Target, the archaeal RNA polymerase subunit Rpo4: MEEEYVSLAEMKGLLEKEKAARGELNQEQQYSLGHASTFAKIDPAKVPALVKELMAIPMMSPFNAAKIADLQPTHLDDVRAIFAKERFSLPKEDAEKVLEIVRNHQ

Starting binder, a nanobody (VHH): QVQLQESGGGLVQAGGSLRLSCKASGITEPILMDTWYRQAPGKERELVALIFLTGIAYTVDSVKGRFTISRDNVQNTVYLEMNNLKPEDTAVYYCNAALGNPTEDYWGQGTQVTVSS

Predicted structure:
């Protein structure tokens, strides 16, 4: 059974749908909506080059490359979390390369 | 082999709408990412919108709220719905598909969109 990933854009949509259904969001939901709206900002023009470089890393999947583009990780723990559901561990060297690639396409 | 066929371009008045389609054929592995680009005369080609295999999509600020990218995975077709069109949207629109191989992507022939004032 395929594991589900919820992007920042999808989280924004879910919270906006809840707001429409209930008329308002509680404080935690309002904070989460603001966070998702803020962090879903990557320059789209940089995404194709970012993804192309990511896909050169061994064991990188299209799914995880898309997650990295969306989440813009800044720490090794963020990268590890993206790969946490995989049947393998991304080597530290490759995880560091992910961070370098992300920084170079900001 | 892999071919991308664009359709839906044409002449439209400002404020009008168009829906571009890009159908992929000859696909032997999943498309990682579909992108729409455009190029106006005398300008560099620019990204307009992209969509991942996951469904995550991005649009550039200049068309945000007016253009929507979507994908039909059954038909291997990506769409660009363009609303409230402006003369500055006049360009040749190209689709691009990047496959699971990171060095391999394919381009459509381009379709002209002309927005009259």
């Amino acid at each position: 059974m395929e594991e589900e990933y919820v992007s920042l854009a999808e989280m924004k949509g879910l919270l906006e749908k809840e707001k429409a259904a209930r008329g308002e969001l509680n404080q935690e939901q309002q904070y989460s909506l603001g966070h998702a709206s803020t962090f879903a900002k990557i320059d789209p023009a940089k995404v194709p080059a970012l993804v192309k470089e990511l896909m050169a890393i061994p064991m990188m999947s299209p799914f995880n490359a898309a997650k990295i583009a969306d989440l813009q990780p800044t720490h090794l723990d963020d990268v590890r979390a993206i790969f946490a559901k995989e049947r393998f561990s991304l080597p530290k060297e490759d995880a560091e390369k992910v961070l370098e690639i992300v920084r170079n396409h900001q | 082999q892999v071919q991308l066929q664009e359709s839906g371009g044409g002449l439209v008045q400002a404020g009008g709408s168009l829906r571009l389609s890009c159908k992929a054929s000859g696909i032997t592995e999943p498309i990682l990412m579909d992108t729409w680009y455009r190029q106006a005369p005398g300008k560099e080609r620019e990204l307009v919108a992209l969509i991942f295999l996951t469904g995550i999509a991005y649009t550039v600020d200049s068309v945000k709220g007016r253009f929507t990218i979507s994908r039909d995975n059954v038909q291997n077709t990506v769409y660009l719905e363009m609303n409230n069109l402006k003369p500055e949207d006049t360009a040749v629109y190209y689709c691009n598909a990047a496959l699971g191989n990171p060095t391999e992507d394919y381009w459509g022939q381009g379709t002209q969109v002309t927005v009259s004032s």

The site was a mostly helical, largely nonpolar face of Rpo4, taking in P44, V47, P48 and V51 along one helix and P62, F63, A66 and D70 along another. The binder met it with L32 and M33 of CDR1, much of CDR2, and framework residues L47 and V60, while its Y58 formed a hydrogen bond to target D70. Residues are numbered sequentially along each chain, not by an antibody scheme. All structures and binding effects here come from computation rather than measurement.

## Mutant 1: A98I

Binder A98, in CDR3, had no stable contact with the target. In the model, A98I appeared to leave the binder far better at binding, and this mutant became the current lead. I98 rested against target P48 and K52, and binder M33, L50 and T103 gained contacts, though I56 lost target D70. The larger side chain probably filled a gap that alanine had left open.

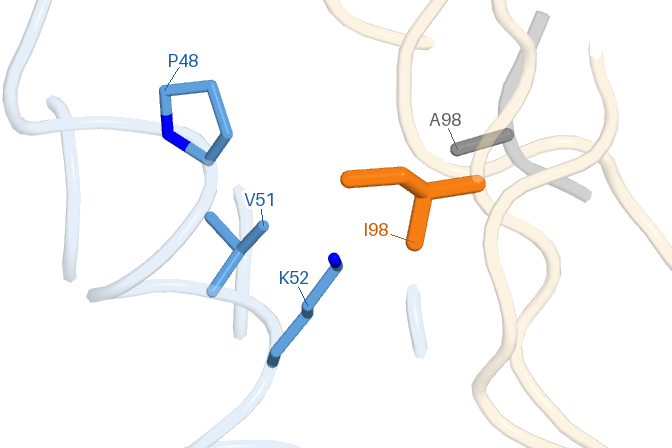
A98I beside target P48, V51 and K52, with the old side chain gray, the new one orange and the target residues blue. Each close-up shows one of several predicted models, with close polar atoms joined by dashes; the description keeps to bonds found in a majority of the models.

## Mutant 2: L32G

In CDR1, binder L32 lay against target V51, M55 and P62. L32G weakened predicted binding and was dropped. Glycine only grazed P62, suggesting that the leucine had been a useful nonpolar bridge between the helices.

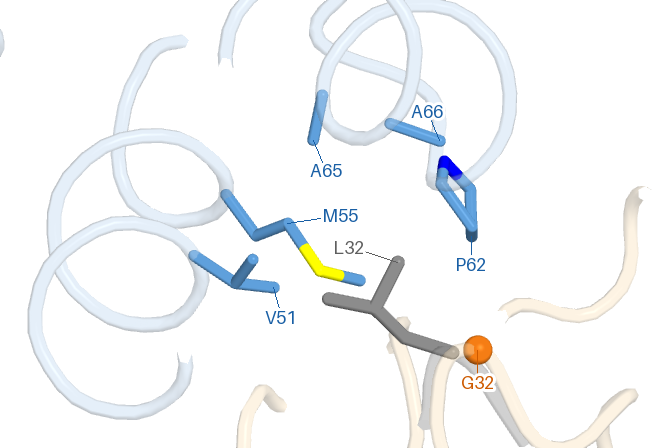
L32G with target V51, M55, P62, A65 and A66.

## Mutant 3: L50V

Binder L50, in CDR2, touched target P44 and V47. Per the model, binding after L50V moved downward relative to the current lead. Valine kept neither contact steadily, probably because it was too short to reach.

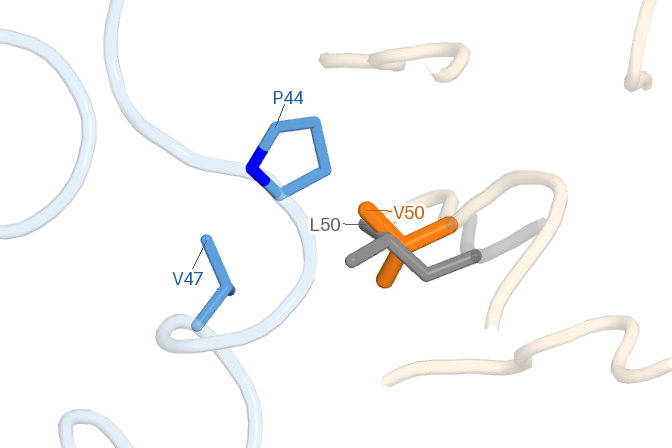
L50V beside target P44 and V47.

## Mutant 4: D105W

Binder D105, in CDR3, formed a salt bridge with target K52. After D105W, the binder was predicted to hold the target far more loosely than the current lead did. The mutant could not be placed reliably on the target, so its contacts were unknown. Losing the charge pair and adding a bulky ring were both plausible causes.

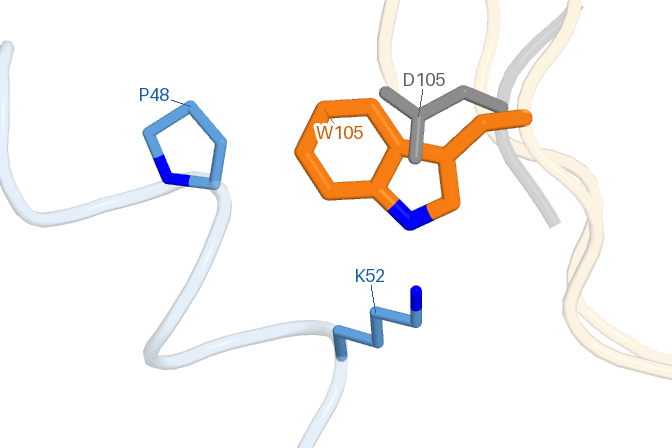
D105W near target P48 and K52.

## Mutant 5: L32F/I56V

Binder L32 contacted target V51, M55 and P62, while I56 in CDR2 touched target Y5. In the model, L32F/I56V appeared to make the binder worse than the current lead. F32 lost M55, V56 touched target Y5 and S7, and binder M33, L53 and I98 also shed contacts. The rigid ring may have disturbed nearby packing, but neither substitution was tried alone.

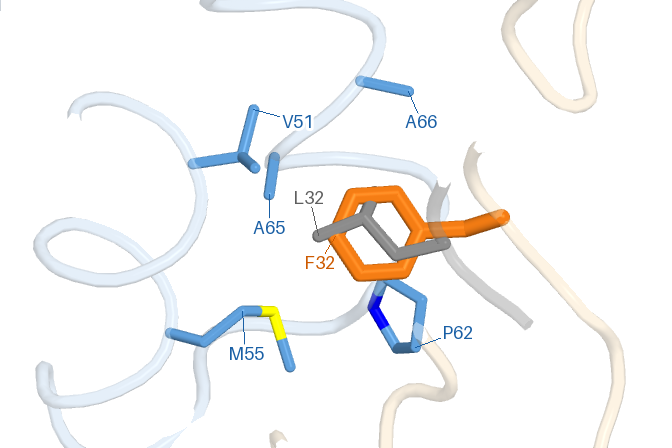
L32F with target V51, M55, P62, A65 and A66.

## Mutant 6: F52Y

Binder F52, in CDR2, sat against target V47, A66 and A69. F52Y weakened computed binding. Tyrosine kept those partners and added target D70, which binder I56 also regained, so the contacts did not explain the decline. One possibility was the cost of burying a hydroxyl in a tight, mostly nonpolar spot.

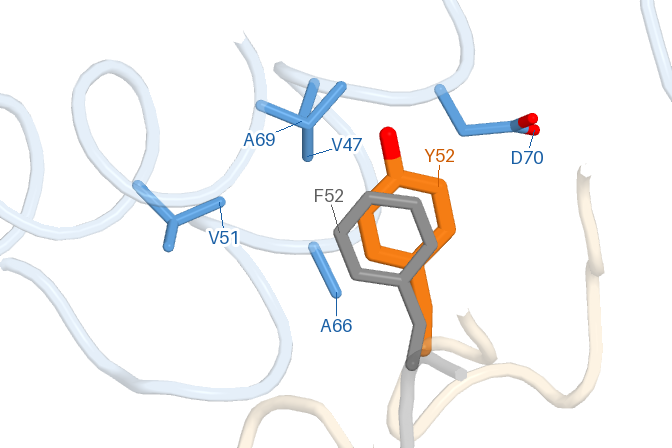
F52Y among target V47, V51, A66, A69 and D70.

## Mutant 7: M33W

Binder M33, in CDR1, lay on target V47 and P48. Modelled binding after M33W fell far below that of the current lead. No trustworthy arrangement of the complex emerged. Tryptophan was probably too large for a space that flexible methionine could fit.

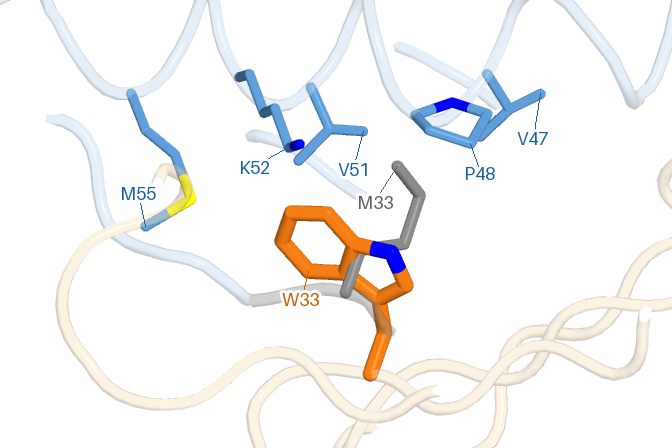
M33W with target V47, P48, V51, K52 and M55.

## Mutant 8: I98R

Binder I98 touched target P48 and K52. After I98R, the binder was expected to grip far more loosely than the current lead. Arginine stayed against P48 and hydrogen-bonded to its backbone, but the binder shifted, and its L32, M33 and L50 lost contacts. A long, positive side chain probably fitted poorly beside target K52, itself positive.

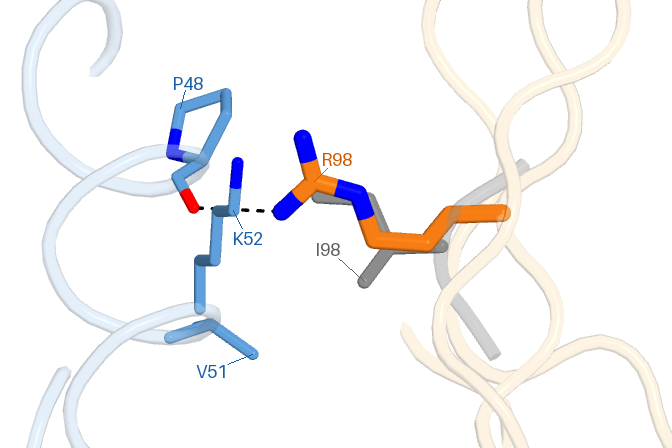
I98R beside target P48, V51 and K52.

## Mutant 9: L32W/L53W

Binder L32 met target V51, M55 and P62, and L53 in CDR2 met target P62 and F63. In the model, L32W/L53W left the binder far worse at binding. W32 lost V51, W53 made no lasting contact, and binder M33, I98 and T103 lost contacts too. Either ring, or both, may have kept the surfaces from closing.

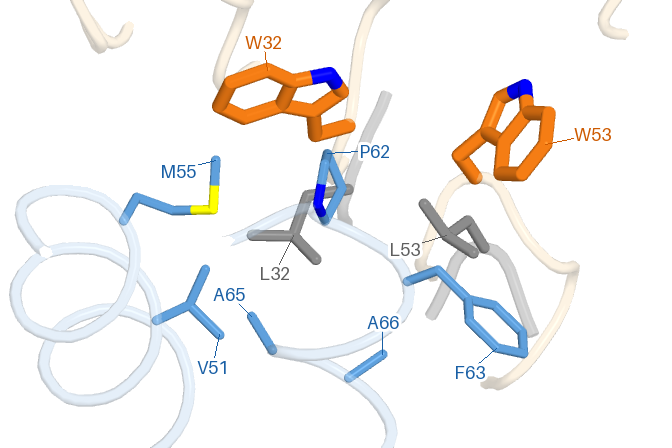
L32W/L53W with target V51, M55, P62, F63, A65 and A66.

## Mutant 10: F52L

Binder F52 still touched target V47, A66 and A69. F52L strengthened predicted binding, making A98I/F52L the current lead. Leucine kept only A66, but binder M33 gained target V51, and binder T54 gained target A66 and K67. The smaller side chain probably let its neighbours settle closer, outweighing its own lost contacts.

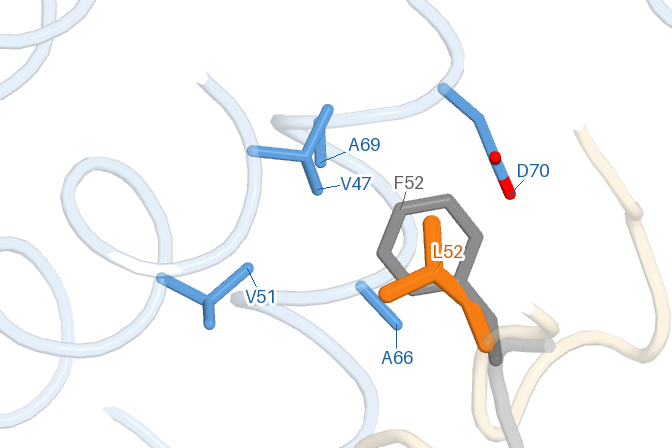
F52L among target V47, V51, A66, A69 and D70.

## Mutant 11: L52I/L53F

Binder L52 rested on target A66, and L53 on target P62 and F63. Per the model, binding after L52I/L53F moved sharply downward from the current lead. I52 only brushed target V47 and A66, while F53 kept the old partners. Binder L47 and L50 gained contacts, but L32 lost target V51 and A66, and T54 lost A66. Branching near the backbone at 52 or bulk at 53 may have unsettled the packing.

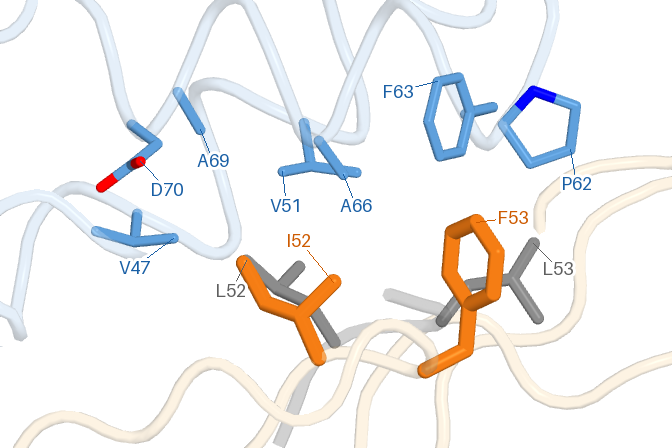
L52I/L53F with target V47, V51, P62, F63, A66, A69 and D70.

## Mutant 12: G100W

Binder G100, in CDR3, only skimmed target M55 and P62. After G100W, the modelled hold was looser than the current lead's. Tryptophan made fuller contact with both residues, so the contacts gave no explanation. The loop may have needed glycine's backbone freedom.

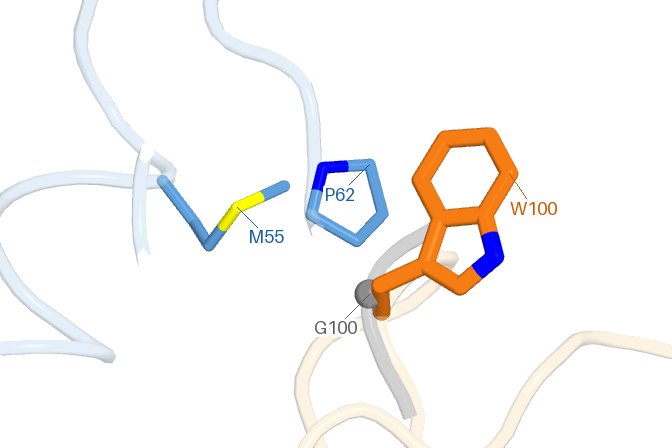
G100W beside target M55 and P62.

## Mutant 13: M33I/T54G

Binder M33 touched target V47, P48 and V51. Binder T54, in CDR2, touched target Y5, F63, A66 and K67 and hydrogen-bonded to D70. In the model, M33I/T54G appeared to give a poorer binder than the current lead. I33 kept its partners, whereas G54 had no steady contact. Binder L52 traded target A66 for A69 and D70, and I56 lost Y5. Removing threonine seemed the likelier cause, though it was not isolated.

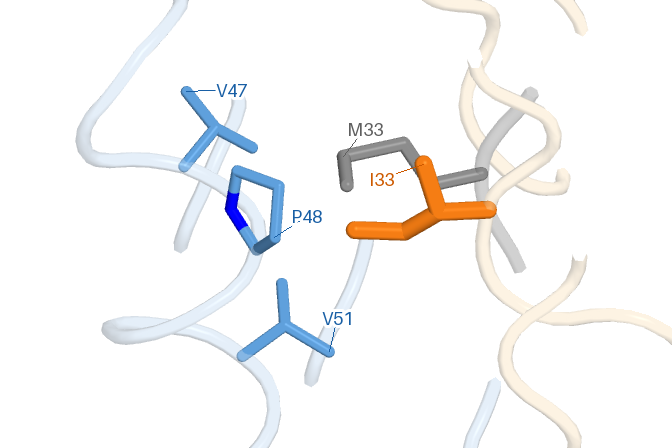
M33I beside target V47, P48 and V51.

## Mutant 14: Y58F/T103E

Binder Y58, in CDR2, lay on target I42 and P44 and hydrogen-bonded to D70, while T103 in CDR3 touched target K52 and M55. Y58F/T103E greatly weakened predicted binding. F58 kept its packing and added target V47 but lacked the hydroxyl for D70. E103 found no steady partner, despite K52's opposite charge. Binder P102 gained K52, but T54 lost its hydrogen bond to D70, and binder D61 its salt bridge to target K41. Both the lost polar bonds and the lost packing at 103 could have contributed.

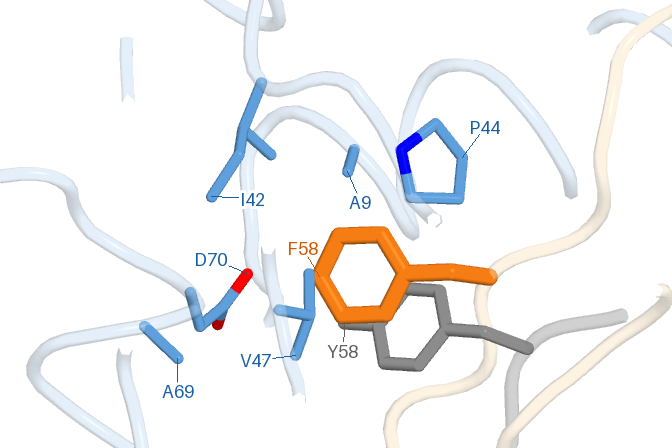
Y58F with target A9, I42, P44, V47, A69 and D70.

## Mutant 15: L32D/I98M

Binder L32 contacted target V51, M55, P62 and A66, and I98 contacted target P48 and K52. Computed binding after L32D/I98M dropped below that of the current lead. D32 kept only P62, M98 added V51, and binder T103 lost target M55. A charge on the nonpolar patch was the likelier problem, but methionine's own effect remained unknown.

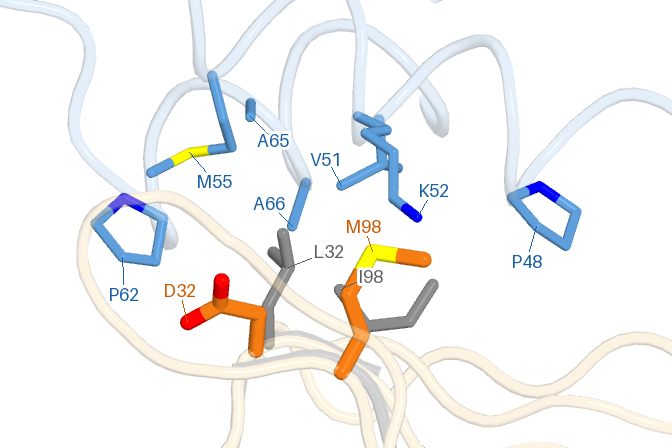
L32D/I98M with target P48, V51, K52, M55, P62, A65 and A66.

## Mutant 16: I98E

Binder I98 lay against target P48 and K52. After I98E, the binder was predicted to hold on less tightly than the current lead. Glutamate touched K52 without forming a salt bridge and lost P48. Binder L52 gained target V47, while T103 lost target M55. With both charges faring poorly, this position seemed to favor nonpolar packing.

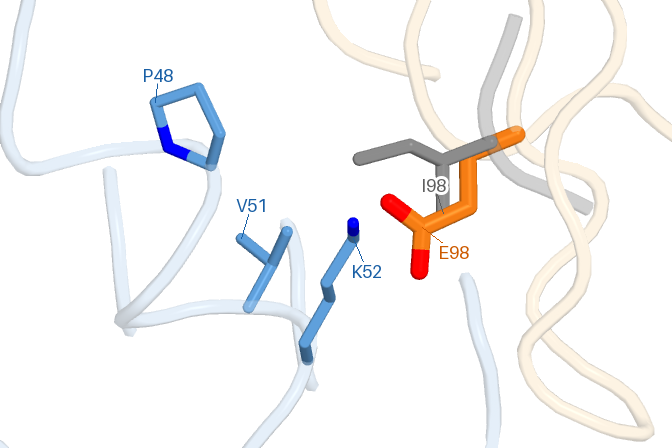
I98E beside target P48, V51 and K52.

## Mutant 17: L53I/T103L

Binder L53 touched target P62 and F63, and T103 touched target K52 and M55. In the model, L53I/T103L left the binder better at binding, and both substitutions joined the current lead. I53 kept only F63, and L103 kept K52 and M55. Binder L52 gained target V47, while L32, D61 and I98 lost target A66, K41 and P48, respectively. The contacts did not account for the gain. Leucine may have covered M55 and the hydrocarbon stem of K52 better, but neither substitution could be credited alone.

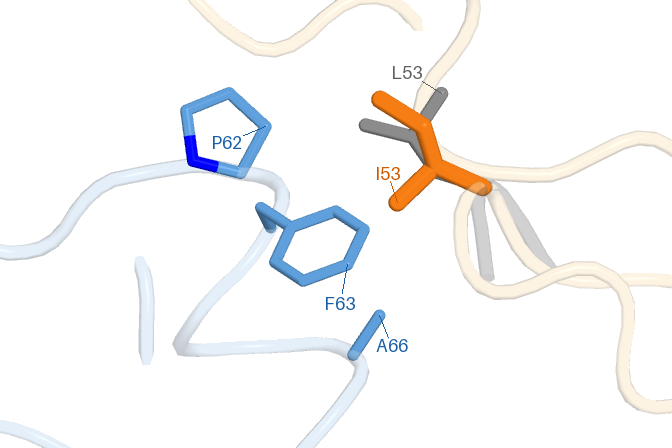
L53I beside target P62, F63 and A66.

## Mutant 18: A57T/N101D

Binder A57, in CDR2, had no stable target contact, and N101 in CDR3 touched target P62. A57T/N101D weakened modelled binding and was not kept. Neither new residue engaged the target steadily. Binder I53 gained P62, but L52 lost target V47 and T54 lost its packing against D70. A charge beside nonpolar P62 may have been unfavorable, though an indirect effect of T57 was also possible.

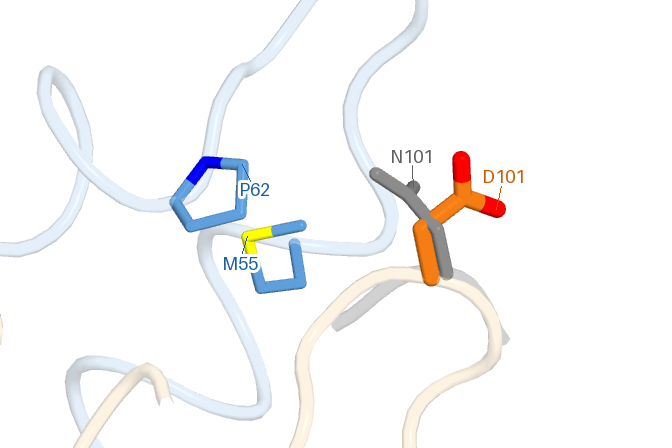
N101D near target M55 and P62.

## The final design

The best design overall was A98I/F52L/L53I/T103L. It was predicted to bind far better than the starting nanobody, and its interface was modelled with confidence.

Final sequence: QVQLQESGGGLVQAGGSLRLSCKASGITEPILMDTWYRQAPGKERELVALILITGIAYTVDSVKGRFTISRDNVQNTVYLEMNNLKPEDTAVYYCNAILGNPLEDYWGQGTQVTVSS

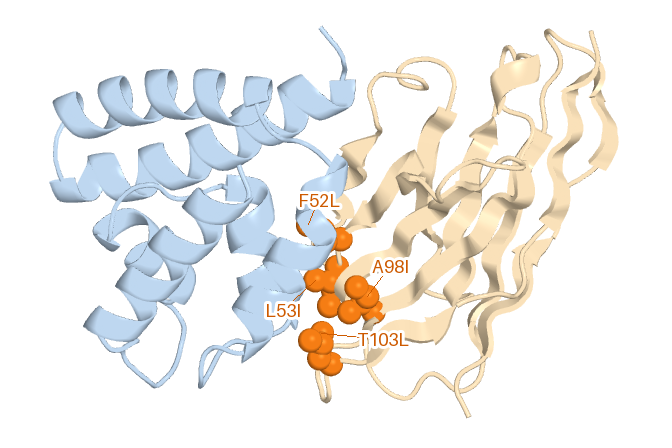
The whole final complex, with the target pale blue, the binder pale orange and the side chains that differ from the start as orange spheres.

## What this target wants from a binder

The predictions favored medium-sized aliphatic side chains across the nonpolar face. The clearest cases were binder I98 beside target K52, L32 across target V51, M55 and P62, L50 on target P44 and V47, and L52 on target V47 and A66. Binder M33 covered target P48 and V51. Binder I53, on target F63, and L103, on target K52 and M55, were favored as a pair.

Around that core, the favored design kept polar anchors: the hydroxyls of binder T54 and Y58 bonded to target D70, and acidic binder D105 paired with target K52. Every mutant that removed one fared worse in the model, although T54 and Y58 were only changed alongside other positions.

The predictions went against shortening binder L32 or L50, placing either charge at 98, and using an aromatic ring at 52 in place of leucine. Every mutant that introduced tryptophan lost ground, as did the paired substitutions that put an acid at 32, 101 or 103. Extra contact at a single position was a poor guide, and the model seemed to prefer side chains that fitted without displacing their neighbours.